# Editing a minibinder against a bacterial Ig-like domain

The starting design is a 71-residue minibinder that lays a four-stranded sheet against a bacterial Ig-like domain-containing protein from Eubacteriales. All structures and binding effects here are model predictions, and none is an experimental finding.

Target sequence: MNQIFAWILALFLPLSGTQIQESITPISASLPDWGITVYAEDIRPTGLTLSIHQSGGHPTGQPQFGSDYLLEQLENGAWQPVLPTVQGEIAWDSLAYLVTMSGECQQKILWEPLYGSLSSGTYRIRKSFQDFRDTGDFDTLTLSLVFEIE

Starting binder: MNEAKLIAENKNGVEAFEVSFRGYEVTFIYQPKSDSFMQFVYDADGEQLPSETVDGDEVKALVREYREENA

The predicted pose of the binder on its target:
Amino acid sequence: MNQIFAWILALFLPLSGTQIQESITPISASLPDWGITVYAEDIRPTGLTLSIHQSGGHPTGQPQFGSDYLLEQLENGAWQPVLPTVQGEIAWDSLAYLVTMSGECQQKILWEPLYGSLSSGTYRIRKSFQDFRDTGDFDTLTLSLVFEIE
Amino acid sequence: MNEAKLIAENKNGVEAFEVSFRGYEVTFIYQPKSDSFMQFVYDADGEQLPSETVDGDEVKALVREYREENA
């Protein structure tokens, strides 16, 4: 009934009994110091798309991100890492992707080969960004984006 | 103080640990059967650091010690 409003507003109370037609509220998180806003799109049990927008802020280099992310599920009031369903060594590639300055770019994440199809629940994806100036000279900020699997 | 805590496991034997190690917080995803791991390293403020900031083999040794003591 009113579950979307609870997490977007950081409120844990259900909305009043007034039926509110849900406006489209983007599922998003931001790093305002660097002018980065990330939207979660095409959310499926097997993956999602991060739409990464940049505008304003005060980066001192070129913000970038890797392929890596941490996926967690909310269970009993605590975030628990989602565990791989495959055996063997797992490593992220070393590719760096540039944030499109004053624009947008995307990262399509297909987690199914690693984690399988997610069960219904509340999840978050934790993603780090680096404001890169030179090798060994960067700052890191991490965002968390909460989403639901139905 | 360095310490490890098992926080999750699945039917395939993959285990997740939260590890406090030399002032860092590490989420350590361990596969005991292959003795392999994936780790995410955070500073005290919760900001992620490169995974190689902490030697994963040292964290693994702590995790293996914890598992042995709690077997």
């Amino acid at each position: 009934m009113n579950q979307i409003f609870a997490w977007i507003l950081a409120l844990f109370l259900p909305l009043s009994g007034t039926q509110i037609q849900e406006s489209i509220t983007p599922i998003s998180a931001s790093l305002p110091d660097w002018g980065i806003t990330v939207y979660a799109e095409d959310i499926r049990p097997t993956g999602l798309t991060l739409s990464i927008h940049q505008s304003g802020g005060h980066p001192t280099g070129q913000p970038q991100f890797g392929s890596d992310y941490l996926l967690e599920q909310l269970e009993n009031g605590a975030w628990q890492p989602v565990l791989p369903t495959v055996q063997g060594e797992i490593a992220w590639d070393s590719l760096a992707y540039l944030v499109t300055m004053s624009g947008e770019c995307q990262q399509k994440i297909l987690w199914e080969p690693l984690y399988g199809s997610l069960s219904s629940g509340t999840y978050r994806i934790r993603k780090s960004f680096q404001d890169f100036r030179d090798t060994g000279d960067f700052d890191t900020l991490t965002l968390s984006l909460v989403f639901e699997i139905e | 103080m360095n310490e490890a805590k098992l926080i999750a496991e699945n039917k395939n034997g993959v285990e997740a640990f939260e590890v406090s190690f030399r002032g860092y917080e590490v989420t350590f995803i361990y596969q005991p059967k292959s003795d392999s791991f994936m780790q995410f390293v955070y500073d005290a403020d919760g900001e992620q650091l490169p995974s190689e900031t902490v030697d994963g083999d040292e964290v693994k040794a702590l995790v293996r010690e914890y598992r042995e003591e709690n077997a």

The binder's first three strands cover the target's P81, L83 and P84, with polar contacts along the loop that follows. Its fourth strand meets the target's Y69, L70, W92 and R126, and the loop after it runs beside the target's S128 and T142.

Each trial edits the best design so far, called the template. Residues named here with numbers up to 50 are the binder's, and those from 68 upward are the target's.

## Trial 1: E9A, F40L, Y42L

After these edits, the modelled interface is plausibly less stable. In the template, E9 only grazes the target's L83, while F40 packs against Y69, L70 and W92, and Y42 against L70 and R126. Two leucines may cover this patch less well than two rings, but the variant has no reliable pose to check.

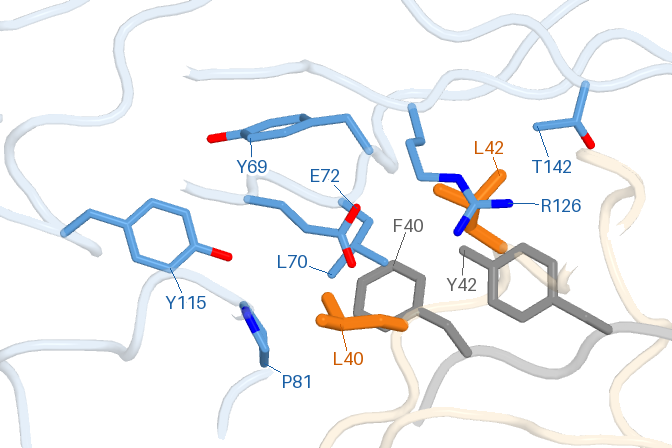
F40L and Y42L near target L70 and R126, overlaid on the earlier pose, with old side chains gray, new ones orange and target residues blue. Dashes in these pictures mark polar contacts in a single prediction; the text follows the consensus of the predictions, so the two can differ.

## Trial 2: M38W, F40Y, Q48W

The predicted effect on binding is negative. The template's M38 rests on the target's W92 alongside F40, and Q48 hydrogen-bonds to S128. All three replacements are bulkier, so crowding is possible, though the variant's placement is too uncertain to tell.

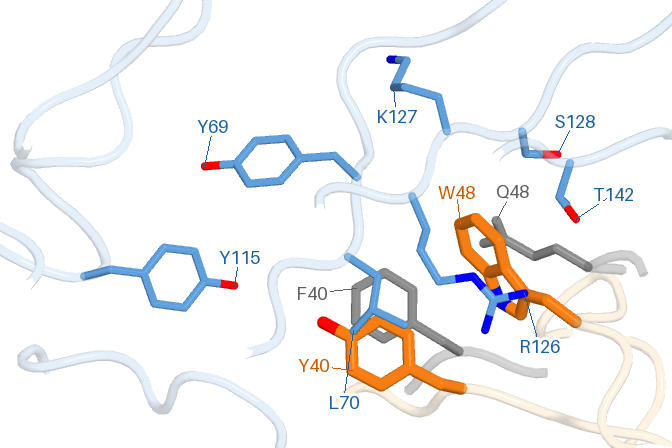
Q48W and F40Y with target Y69, L70, S128 and T142.

## Trial 3: N10D, Q31D, S36T

On predicted binding, the template has the advantage. Its N10 and Q31 hydrogen-bond to the target backbone at P84 and G88, and S36 touches E89. Aspartate lacks the amide's hydrogen-bond donor and brings negative charge toward a loop bearing E89. That could explain the loss, but no dependable pose emerges.

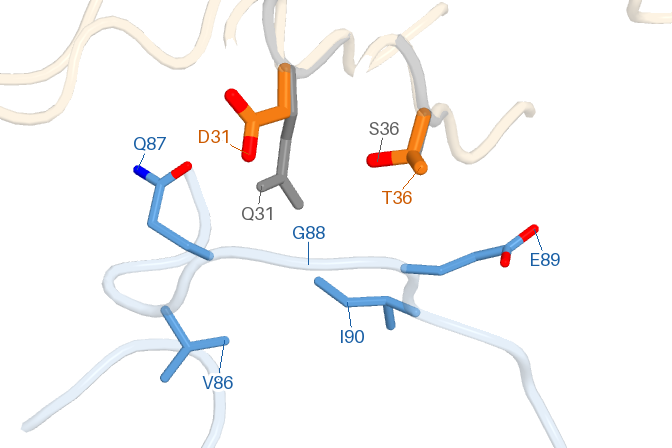
Q31D and S36T beside target Q87, G88 and E89, overlaid on the earlier pose.

## Trial 4: A16G

Predicted affinity is greatly improved. A16, on the second strand, packs against the target's P81, whereas glycine only brushes P81 and L83. The gains appear elsewhere: I7 forms a backbone hydrogen bond to Q80, A8 settles on L83, and E47 adds a hydrogen bond to T142, although P50 leaves F138.

Removing a methyl group seems to let the sheet seat better around the target's proline. This variant becomes the template.

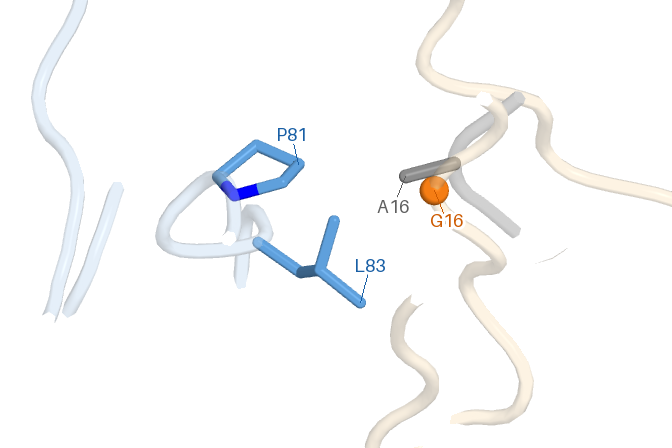
A16G facing target P81 and L83.

## Trial 5: E9R

With E9R, the predicted interface is plausibly less stable. Glutamate and arginine alike make only glancing contact with the target's L83, so the contacts do not explain why reversing the charge hurts.

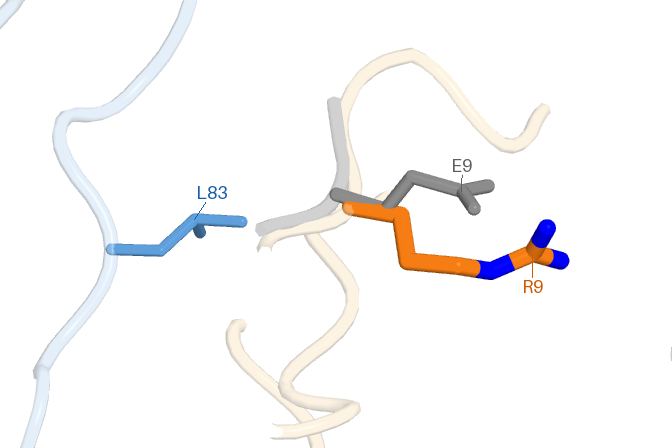
E9R near target L83.

## Trial 6: Q31F

The computed effect on binding is negative. Q31 packs on the target's Q87 and hydrogen-bonds to the G88 backbone. Phenylalanine lies against P84, Q87 and G88 but cannot make that bond, and F40 loses touch with W92. Exposed loop backbone appears to value a polar partner over extra packing.

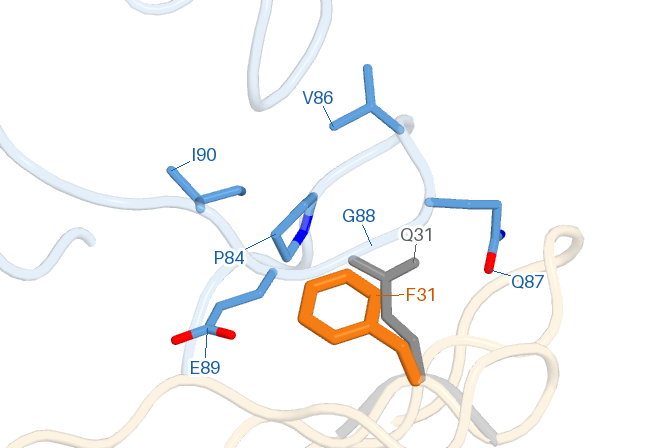
Q31F against target P84, Q87 and G88.

## Trial 7: N12D, F40V, E47R

The template holds a large advantage in predicted binding. Its N12 hydrogen-bonds to the target's T85 backbone, F40 covers the L70 patch, and E47 bonds to T142. The edits remove a donor, shrink a hydrophobic side chain and reverse a charge. With no trustworthy pose, their effects cannot be separated.

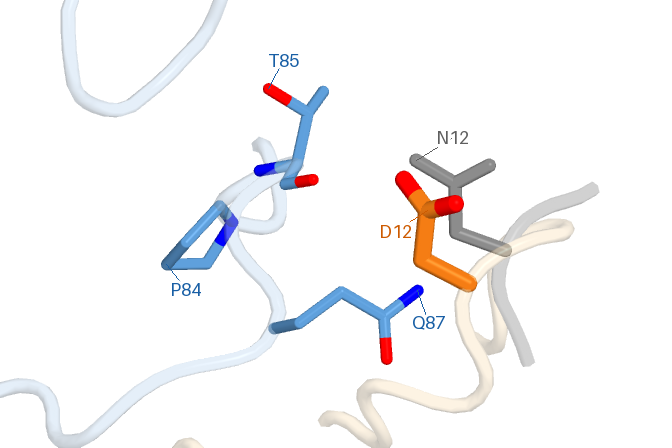
N12D near target P84, T85 and Q87.

## Trial 8: A8K, S34Q, F37Y

Expected affinity is badly compromised, even though the new contacts look attractive. K8 keeps alanine's packing on the target's Q80 and L83, adding a salt bridge to E75 and a hydrogen bond to the P81 backbone. Q34 bonds to Q87, where serine only skimmed G88. Y37 gives up phenylalanine's faint contact with I90.

However, I7 and I29 both come off P81, and I7 loses its backbone bond to Q80. Polar gains at the rim may be poor payment for loosening the centre.

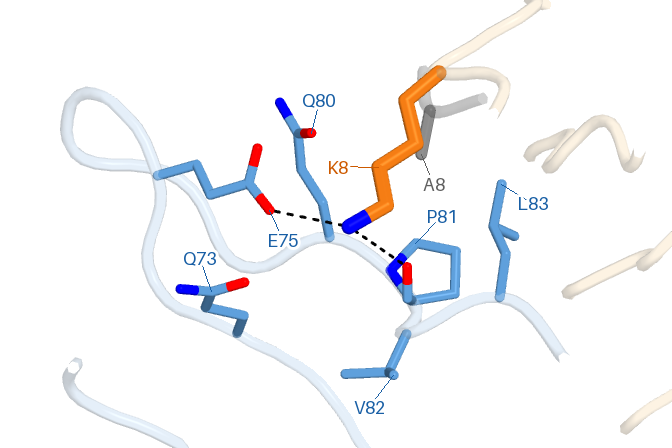
A8K with target E75, Q80, P81 and L83.

## Trial 9: S36A, F40Y, Q48W

The modelled interface is plausibly far less stable. A36 touches the target's E89 just as serine does. Y40 keeps L70 but loses Y69 and W92. W48 packs on L70, R126 and T142 while giving up glutamine's hydrogen bonds to S128 and the T142 position, and T27 slips off L70.

F40Y and Q48W also appear together in trial 2, which casts suspicion on the pair without singling out either.

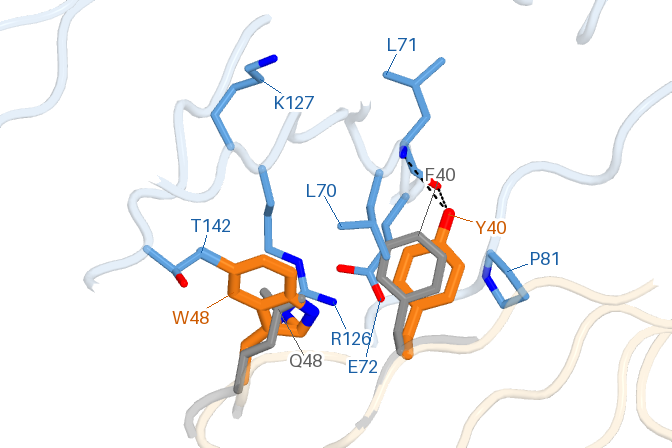
Q48W and F40Y near target L70, R126 and T142, with the old binder overlaid on the new pose.

## Trial 10: I7V, F40W, Y42F

The predicted effect on binding is positive. V7 retains isoleucine's contacts with the target's Q80 and P81, and F42 retains tyrosine's with L70 and R126. W40 still covers Y69, L70 and W92, and adds a hydrogen bond to the Y69 backbone.

Tryptophan's broad ring and NH donor make it a likely contributor, though it is not tested alone. Meanwhile, E47 and Q48 lose hydrogen bonds to T142 and S128, and the binder's E18 comes close to the target's similarly charged E72. All three edits enter the template.

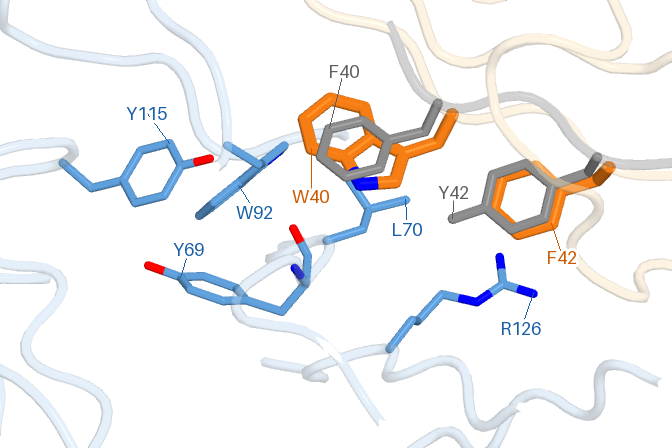
F40W and Y42F with target Y69, L70, W92 and R126.

## Trial 11: F42K

Predicted binding strongly favors the template. F42 lies against the target's L70 and R126. Lysine loses that packing and puts a positive charge beside the arginine, and both changes probably cost. P50 regains contact with F138, but that does not compensate.

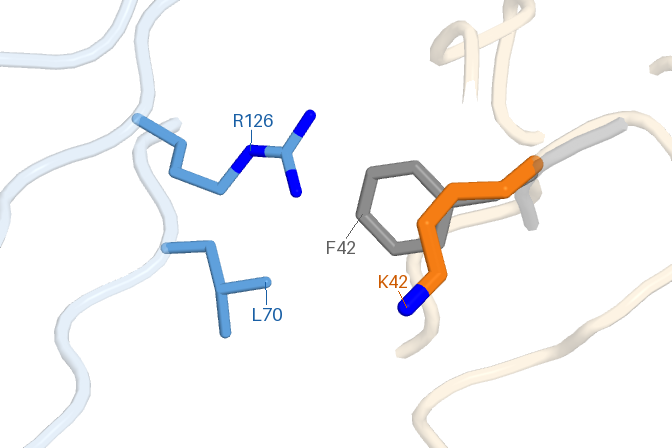
F42K next to target L70 and R126.

## Trial 12: V7S, N10L, G46D

Computed affinity is severely compromised. S7 keeps the backbone bond to the target's Q80 but loses valine's packing on P81. L10 still touches L83 but cannot reproduce asparagine's bond to the P84 backbone. D46 keeps glycine's backbone bond to R126 and adds a salt bridge, while V14 picks up P84.

As in trial 8, a new salt bridge accompanies lost contacts around P81, and the losses seem to matter more.

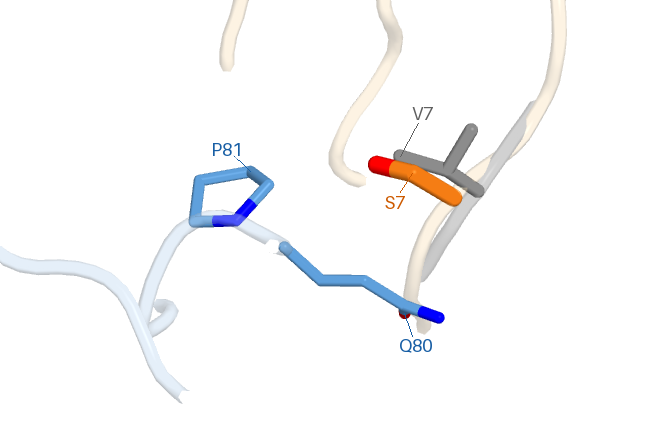
V7S beside target Q80 and P81.

## Trial 13: E9Y, P50Q

The predicted interface is plausibly much less stable. In the template, E9 scarcely reaches the target's L83 and P50 has no lasting contact. The variant cannot be placed reliably, and those sparse contacts offer no explanation.

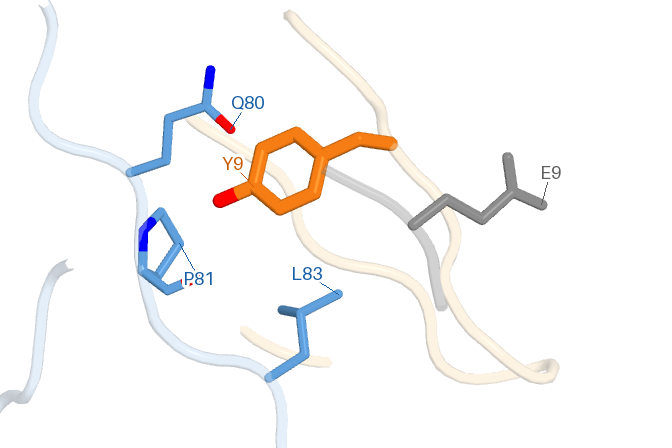
E9Y near target Q80, P81 and L83.

## Trial 14: E18D

The expected effect on binding is about neutral. The shorter aspartate withdraws from the target's negatively charged E72 but finds no steady partner. Easing this repulsion apparently achieves little by itself, and the template keeps E18.

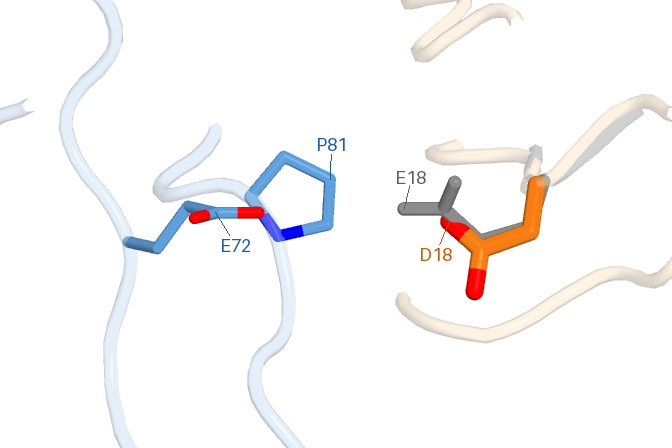
E18D near target E72 and P81.

## Trial 15: G16V, F42Q, Q48M

The template wins by a wide margin on predicted binding. Valine adds bulk opposite the target's P81, where even alanine fares worse than glycine. Glutamine removes the ring that meets L70 and R126, and methionine replaces the amide lying against S128 and T142. The first two echo trials 4 and 11, but no credible pose shows which matters most.

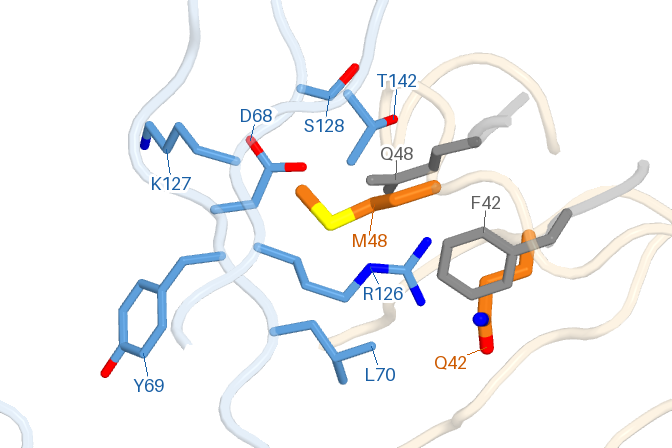
Q48M and F42Q with target L70, R126, S128 and T142.

## Trial 16: E18Y, E47N

Predicted affinity is improved. Where E18 faces a like charge, Y18 hydrogen-bonds to the target's E72 and to the backbone of W79 and Q80, and packs on W79, Q80 and P81. N47 turns glutamate's weak contacts into packing on L141 and a bond to the T142 backbone.

V7 and A8 also pack against Q80, and Q48 recovers its bond to S128, though it stops packing on T142 and W40 stops packing on Y69. Set beside E18D, this suggests that supplying a partner helps more than simply withdrawing a charge, although N47 may share the credit. Both edits are kept.

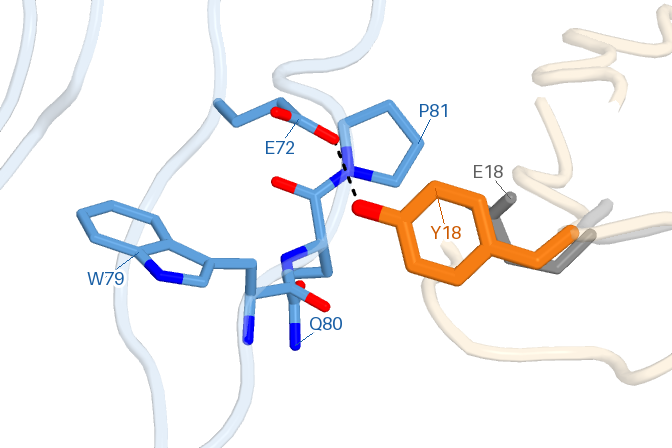
E18Y with target E72, W79, Q80 and P81.

## The resulting design

The best design overall carries I7V, A16G, E18Y, F40W, Y42F and E47N. It is predicted to bind far better than the start, with a confidently modelled interface.

Final binder: MNEAKLVAENKNGVEGFYVSFRGYEVTFIYQPKSDSFMQWVFDADGNQLPSETVDGDEVKALVREYREENA

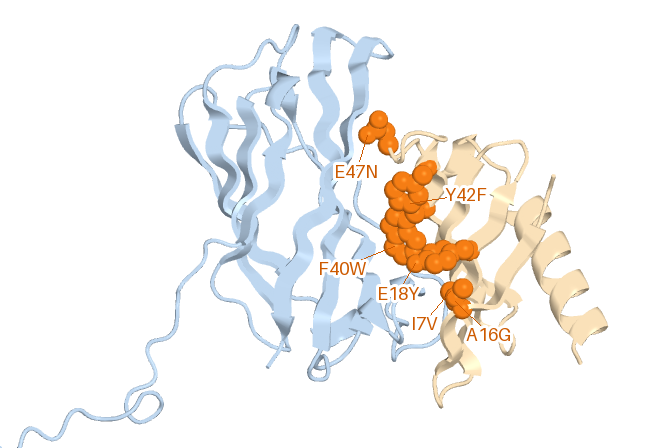
The final complex, with the target pale blue, the binder pale orange and side chains that differ from the start as orange spheres.

## What this target wants

Around the target's P81 and L83, the predictions favor a close hydrophobic fit from binder positions 7, 8, 14, 27 and 29, with glycine leaving room at 16. At the neighbouring E72, they favor an aromatic hydrogen-bond donor, tyrosine at 18.

The L70 patch appears to suit rings: tryptophan at 40, which also bonds to the Y69 backbone, and phenylalanine at 42 beside R126. M38 covers I90 and W92. Neutral amides serve the polar edges, with N10 and Q31 along the target's P84–G88 loop, and N47 and Q48 by T142 and S128.

The predictions argue against bulk at 16, positive charge at 42, swapping those amides for hydrophobic side chains, and gaining salt bridges at the expense of packing on P81. The clearest evidence comes from the single edits at 16, 31 and 42, while the other preferences rest on grouped edits and modelled contacts.